# Designing a nanobody against a cytochrome b5 heme-binding domain

The surface this nanobody covers is mostly loop, with charged side chains set beside a small hydrophobic patch supplied partly by helices. It belongs to a cytochrome b5 heme-binding domain-containing protein from Selaginella moellendorffii. All structures and binding effects here are computed, and none is measured.

Target: MPPPKQRNKVPFEKGFSQMDWLKLTQSHPDLAGLKGRSNRRMIAMEEVKQHRKQDDAWTVLRGRVYNITPYLNFHPGGLDMLMKAAGKDCTSLFNKYHAWVNAEFLLERCLLGALEQ

Starting nanobody: QVQLQESGGGLVMTGGSLRLSCAVSGRTFIFYPTAWFRQAPGKEREFVSGMKAFTGTTYSADSVKDRFTISRDKTKNTVYLQMNSLKPEDTAVYYCAADPSANTRGLSDPSEYDYWGQGTQVTVSS

Modelled complex:
Amino acid sequence: MPPPKQRNKVPFEKGFSQMDWLKLTQSHPDLAGLKGRSNRRMIAMEEVKQHRKQDDAWTVLRGRVYNITPYLNFHPGGLDMLMKAAGKDCTSLFNKYHAWVNAEFLLERCLLGALEQ
Amino acid sequence: QVQLQESGGGLVMTGGSLRLSCAVSGRTFIFYPTAWFRQAPGKEREFVSGMKAFTGTTYSADSVKDRFTISRDKTKNTVYLQMNSLKPEDTAVYYCAADPSANTRGLSDPSEYDYWGQGTQVTVSS
């Protein structure tokens, strides 16, 4: 006999809603991990490519470099989907699938700098 | 606004075990890097074991990585250091530390941590 269809999966990590993310962006003293460095520095793509791990993930969106590690567990589409952007320029993929989402607002506290030409 | 308090130190024989606890105020261990450091008399404070922000990925100094394990209990807001196979050279004051950034590098320099506990003494005797 198959088990009941009901899968009452309460999230293990209460506090990972989009509202919780917005609260975190307003309260965390250094969400990007800048440690006093400017978020106006130019960052080479070669450096971005070094940040492809689940515990150290960066992406480029529309010429700006973001530390997406803090957002991974808040992402509504799941951690694995967001990790596809790690170490890469996700602009084309993001524009194709998320054109109505203002990711720059969502990630503004995660800004590390601008992509070097 | 982050407060850290260590406990669990004491006197133990060579080869013994201790578990240190660090009670953390608020929600710091999920959103901030945390780590254990130690300082023996006449020596500089040295890194023992740390836990990265958000993911909780752990990393340890080579001298202890096979004997000491950092862990956490989110329901108790507590970070632990399980110390096994203790040696006299592990004798030190052990400190819990946290940093107010989401830096994703494994932070191991004491100057990289802004918040510190008061320390707990561990003494390993022959």

Numbering runs sequentially along each chain and follows no antibody scheme. At the start, the binder's CDR1 loop lies against target Phe16, Leu24, His28 and Pro29. CDR2 reaches target Asp55 and the nonpolar Leu24, Leu31 and Pro70, while CDR3 follows the target loop from Pro29 to Lys35. Every substitution is in the binder, and each mutant is compared with the parent, the best design so far.

## The binder loops along target Ser27 to Lys35

What does P100R/E112D do to binding? Prediction: it enhances binding, and this mutant becomes the parent.

Binder Arg100 rests on target Pro29 as the proline did, and Asp112 keeps the backbone hydrogen bond to target Lys35. New hydrogen bonds join binder Arg27 to the backbone of target Ser27, and binder Ser101 to target Asp30. The loops may settle better, but neither substitution can be credited alone.

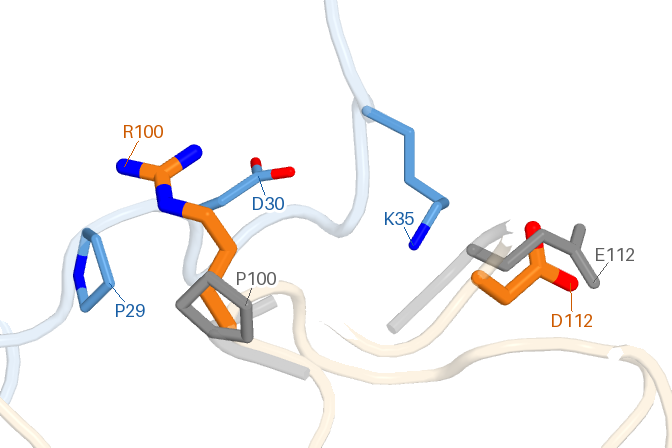
P100R/E112D near target Pro29, Asp30 and Lys35, with old side chains gray, new ones orange and target residues blue. The close-ups each come from a single predicted structure, whose polar contacts are dashed; the text counts only contacts that most of the models share.

Is R27V/S101M a favourable change? Prediction: no, strongly unfavourable.

In the parent, binder Arg27 in CDR1 bonds to the target backbone, while Ser101 in CDR3 bonds to target Asp30 and touches Lys35. Valine and methionine side chains cannot replace those hydrogen bonds. The mutant cannot be placed reliably on the target, and either substitution could be responsible.

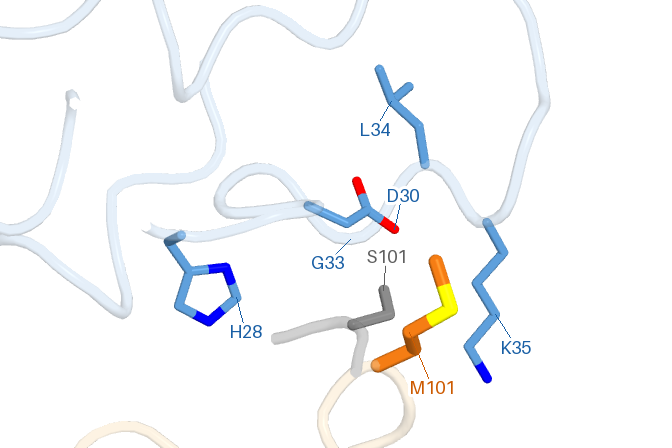
S101M beside target His28, Asp30, Gly33, Leu34 and Lys35.

How does D109R look for binding? Prediction: promising, as binding improves, so Arg109 is carried forward.

This CDR3 position makes no lasting contact with the target as either aspartate or arginine. However, nearby binder Leu107 now lies against target Lys35. The charge reversal may act indirectly through the shape of the loop.

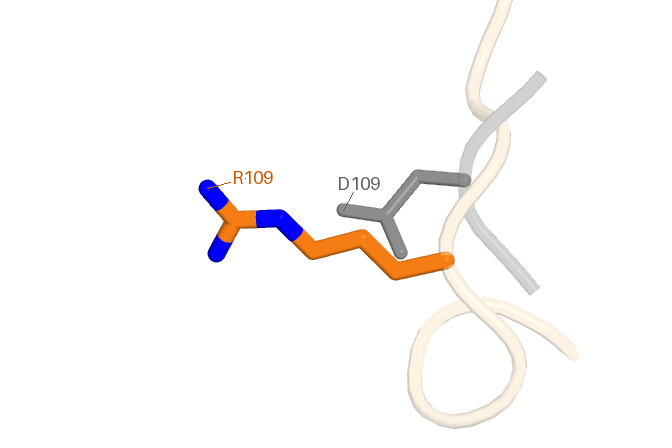
D109R, with no target residue close enough to be drawn.

## CDR1 and CDR3 around target Leu24 and Pro29

Would F31D/R105K be a gain or a loss? Prediction: a large loss.

Binder Phe31 sits against target Leu24 and Phe74. Aspartate keeps the Leu24 contact and the backbone bond to target His28, whose side it also touches, but loses Phe74. Lys105 no longer has Arg105's close approach to the like-charged target Arg37. A carboxylate beside hydrophobic residues is a plausible cost, though the pair prevents a firm assignment.

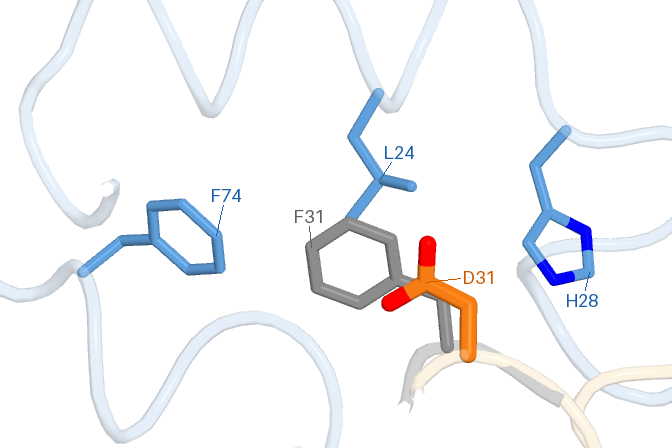
F31D beside target Leu24, His28 and Phe74.

Which should bind more tightly, I30V/R100F or the parent? Prediction: the parent, by a wide margin.

Binder Val30 loses isoleucine's faint contact with target Phe16, which binder Phe31 now touches. Phe100 only grazes target His28, Pro29 and Asp30, whereas arginine sat firmly on Pro29. The bond from binder Thr57 to target Asp55 and the contact of Leu107 with target Lys35 also vanish, suggesting a wider disturbance.

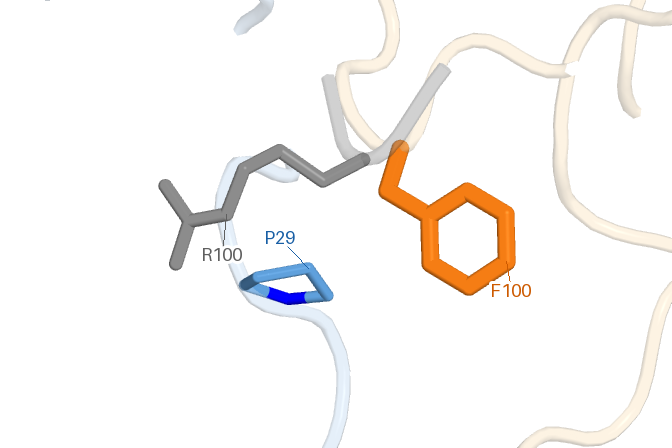
R100F next to target Pro29.

## CDR3 on the target loop that carries Lys35

Is binding impaired by D99N/L107P? Prediction: yes, severely.

Binder Asp99 forms a salt bridge with target Lys35, but neutral asparagine only brushes it. Pro107 loses leucine's contact with the same lysine, and binder Asp112 loses its backbone bond there. This weakened hold probably outweighs any relief from binder Arg105 parting from target Arg37.

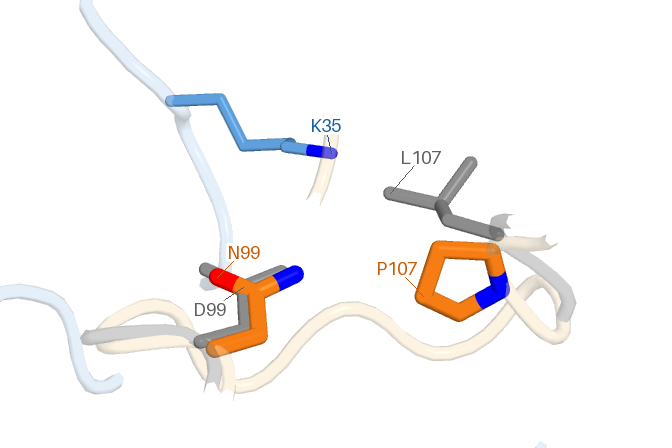
D99N/L107P around target Lys35.

What effect does D99S/L107F have? Prediction: it impairs binding.

Binder Ser99 gives up the salt bridge, while Phe107 still touches target Lys35. Binder Asp112 trades its backbone bond for a salt bridge to that lysine, and Arg105 again leaves target Arg37. The replacement ion pair and retained packing may explain why the predicted loss is smaller than with D99N/L107P.

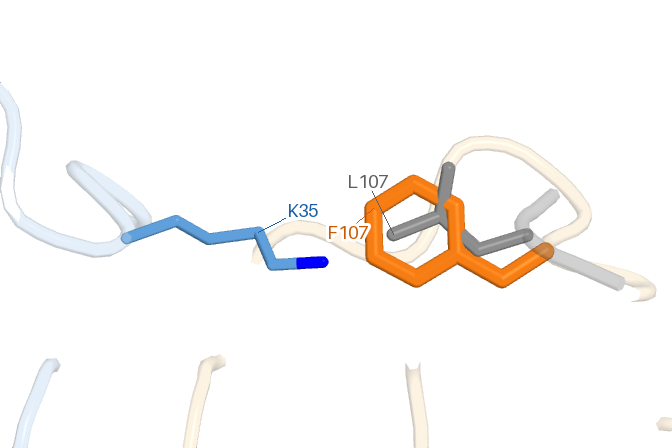
L107F beside target Lys35.

Would S101Q count as favourable? Prediction: no, highly unfavourable.

Binder Ser101 fits against target Asp30 and Lys35, hydrogen bonding to the aspartate. With glutamine, no dependable model of the complex emerges. Glutamine can also donate hydrogen bonds, so length is the likelier problem, which would fit the earlier mutant carrying methionine here.

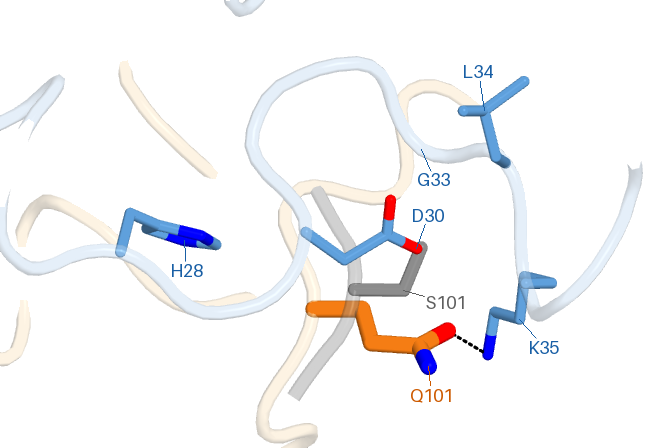
S101Q beside target His28, Asp30, Gly33, Leu34 and Lys35.

What is the outlook for L107G? Prediction: poor, as binding deteriorates.

Binder Leu107 lies along target Lys35, whose hydrocarbon stem offers a nonpolar surface. Glycine removes that contact and may loosen CDR3. Binder Arg105 separates from target Arg37, but this evidently does not compensate.

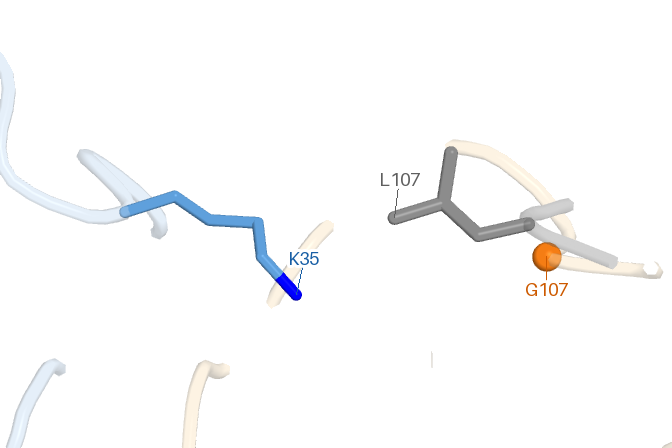
L107G next to target Lys35.

Is R100M a gain or a loss for binding? Prediction: a loss.

Binder Met100 still rests on target Pro29. Binder Arg27 also reaches that proline and Asn103 bonds to the backbone of target Gly33, but Leu107 loses target Lys35. That contact disappeared in the Phe100 mutant too, so arginine may help hold CDR3 in a suitable shape.

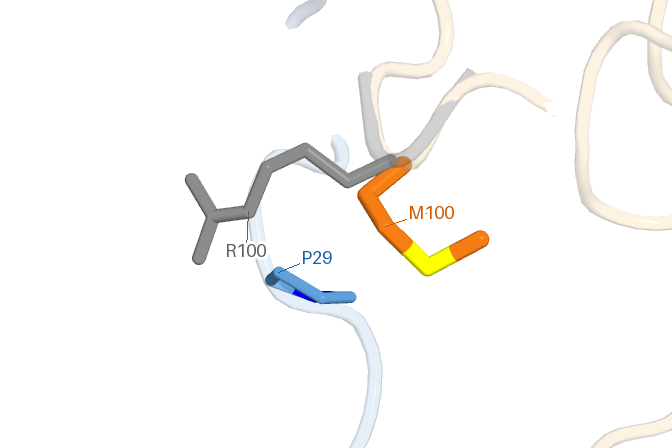
R100M next to target Pro29.

Between D112Y and the parent, which should bind more tightly? Prediction: the parent.

Binder Tyr112 keeps the backbone bond to target Lys35 and adds packing against it, while Arg105 moves clear of target Arg37. These contacts do not explain the predicted decline. One possibility is that the basic patch prefers a negative charge nearby.

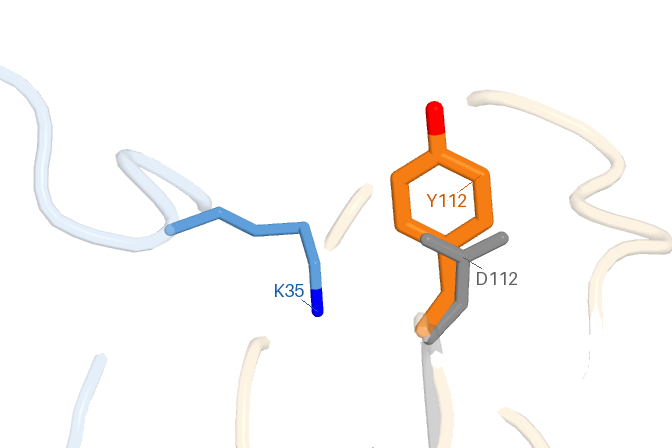
D112Y beside target Lys35.

## CDR1 against target Leu24 and His28

Does F31P/Y115E impair binding? Prediction: yes, greatly.

Binder Pro31 hardly reaches target Leu24 and loses both Phe74 and the backbone bond to His28. Proline has no amide hydrogen and restricts the backbone, which may distort CDR1. Glu115 in CDR3 drops tyrosine's light touch on target Pro29. Binder Ile30 gains target His28, but Tyr32, Phe54 and Thr57 lose their links to target His28, Leu24 and Asp55, respectively.

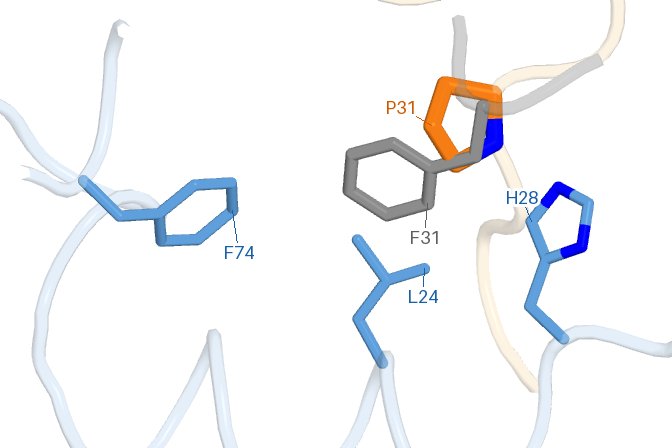
F31P beside target Leu24, His28 and Phe74.

What does F31H do to binding? Prediction: it leaves binding about unchanged, and the parent keeps Phe31.

Binder His31 preserves the packing on target Leu24 and the backbone bond to His28, although it loses Phe74. That last contact therefore seems dispensable. Unlike aspartate or proline, histidine offers a flat aromatic ring, which may be what this site needs.

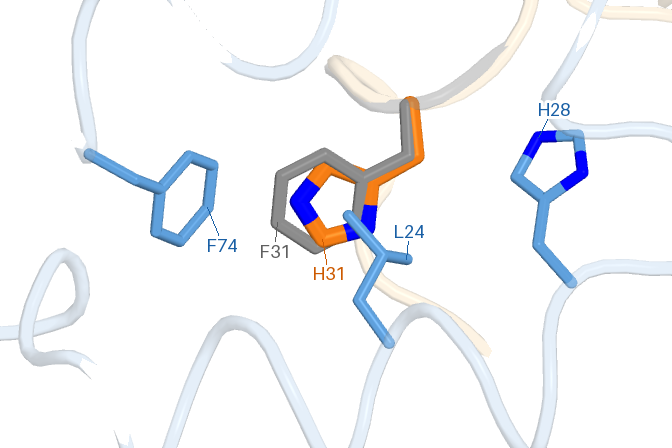
F31H beside target Leu24, His28 and Phe74.

## CDR3 against target Asp30 and Leu31

Is A102V/L107Y favourable for binding? Prediction: no, very unfavourable.

Binder Ala102 touches target Leu31 and makes a backbone-to-backbone hydrogen bond with Asp30. Valine keeps both and adds target Pro70, yet binder Thr104 loses target Thr69, and Tyr107 lacks leucine's contact with target Lys35. The branched valine may crowd the loop, though the tyrosine could also account for the result.

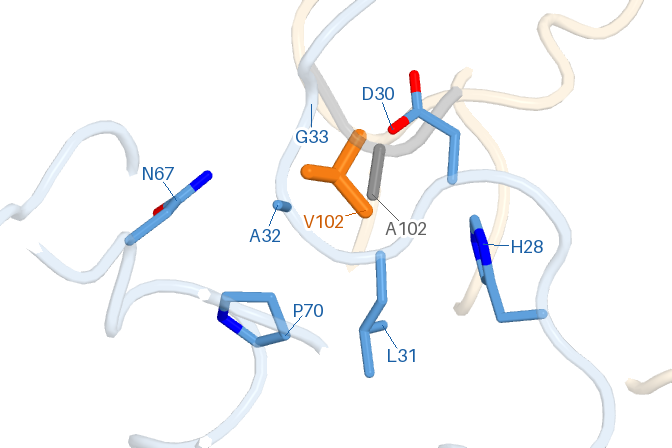
A102V among target residues including Asp30, Leu31, Asn67 and Pro70.

How does A102K look? Prediction: poor, with binding deteriorating sharply.

The lysine mutant finds no convincing position on the target. Where the binder's backbone runs this close to target Asp30 and Leu31, alanine's methyl group fits, but a long, charged side chain probably has no room.

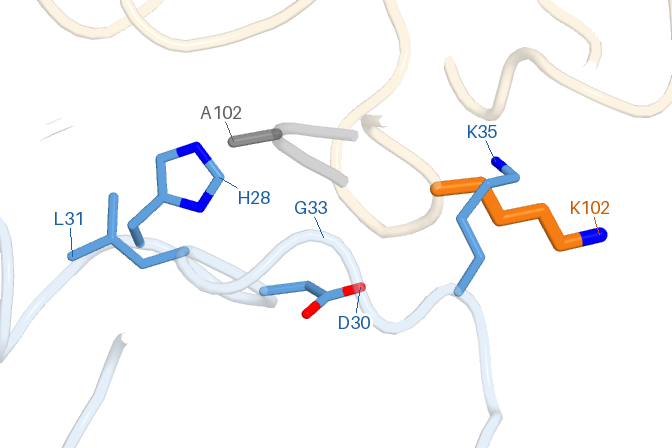
A102K laid onto the parent's pose, near target His28, Asp30, Leu31, Gly33 and Lys35.

## CDR1 and CDR2 near target Gly15 and Asp55

Would F29A/T55S be a gain or a loss? Prediction: a gain, and both substitutions are kept.

Binder position 29 has no persistent target contact before or after, and Ser55 touches target Asp55 as threonine did. Binder Arg27, however, now lies against target Gly15 and bonds to its backbone. Removing the bulky phenylalanine may let CDR1 shift, but the two substitutions are not tested separately.

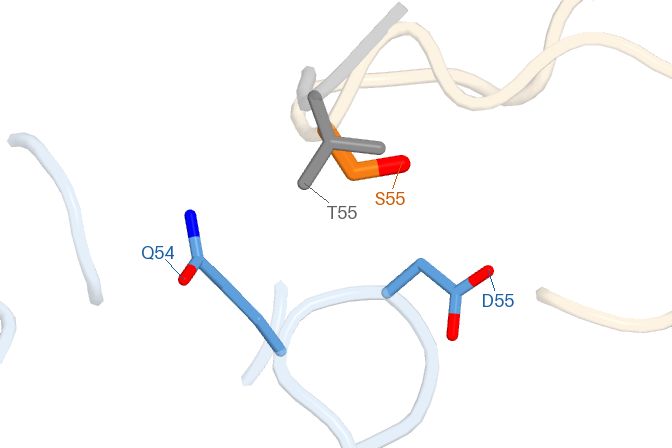
T55S beside target Gln54 and Asp55.

## What this target wants from a binder

The best design overall carries F29A/T55S/P100R/D109R/E112D. It is predicted to bind far better than the starting nanobody, and its interface is modelled with confidence.

Final nanobody: QVQLQESGGGLVMTGGSLRLSCAVSGRTAIFYPTAWFRQAPGKEREFVSGMKAFSGTTYSADSVKDRFTISRDKTKNTVYLQMNSLKPEDTAVYYCAADRSANTRGLSRPSDYDYWGQGTQVTVSS

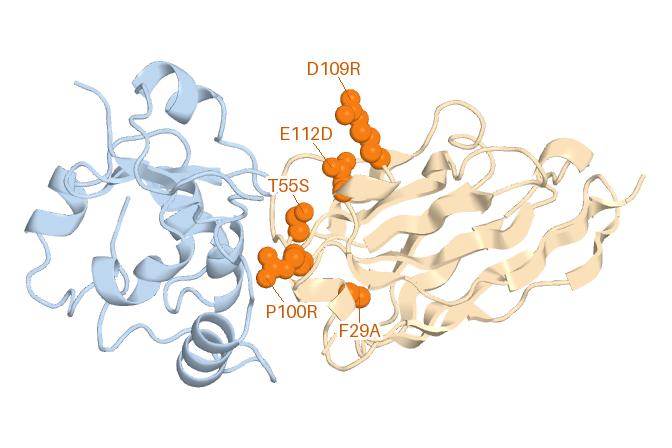
The whole final complex, with the target pale blue, the binder pale orange and side chains that differ from the start as orange spheres.

The predictions favor small side chains where CDR3 presses against target Asp30 and Leu31: serine at binder position 101 and alanine at 102. Around target Lys35, they favor Asp99 for a salt bridge, Leu107 for packing and aspartate over tyrosine at 112. Arginine is preferred to methionine at 100, on target Pro29, and to aspartate at 109, away from direct contact.

In CDR1, the predictions favor an aromatic ring at 31, phenylalanine or histidine, against target Leu24, with the backbone bond to His28 intact. The best design also uses binder Arg27 to reach the target backbone. Binder Phe54 covers the hydrophobic patch, Lys52 and Thr57 engage target Asp55, and Thr104 bonds to target Asp56, although these four binder positions are never varied.

The changes to avoid, by these predictions, are larger side chains at 101 or 102 and those that strip contacts from target Lys35. Aspartate or proline at 31 is also suspect, though each is seen only alongside another substitution.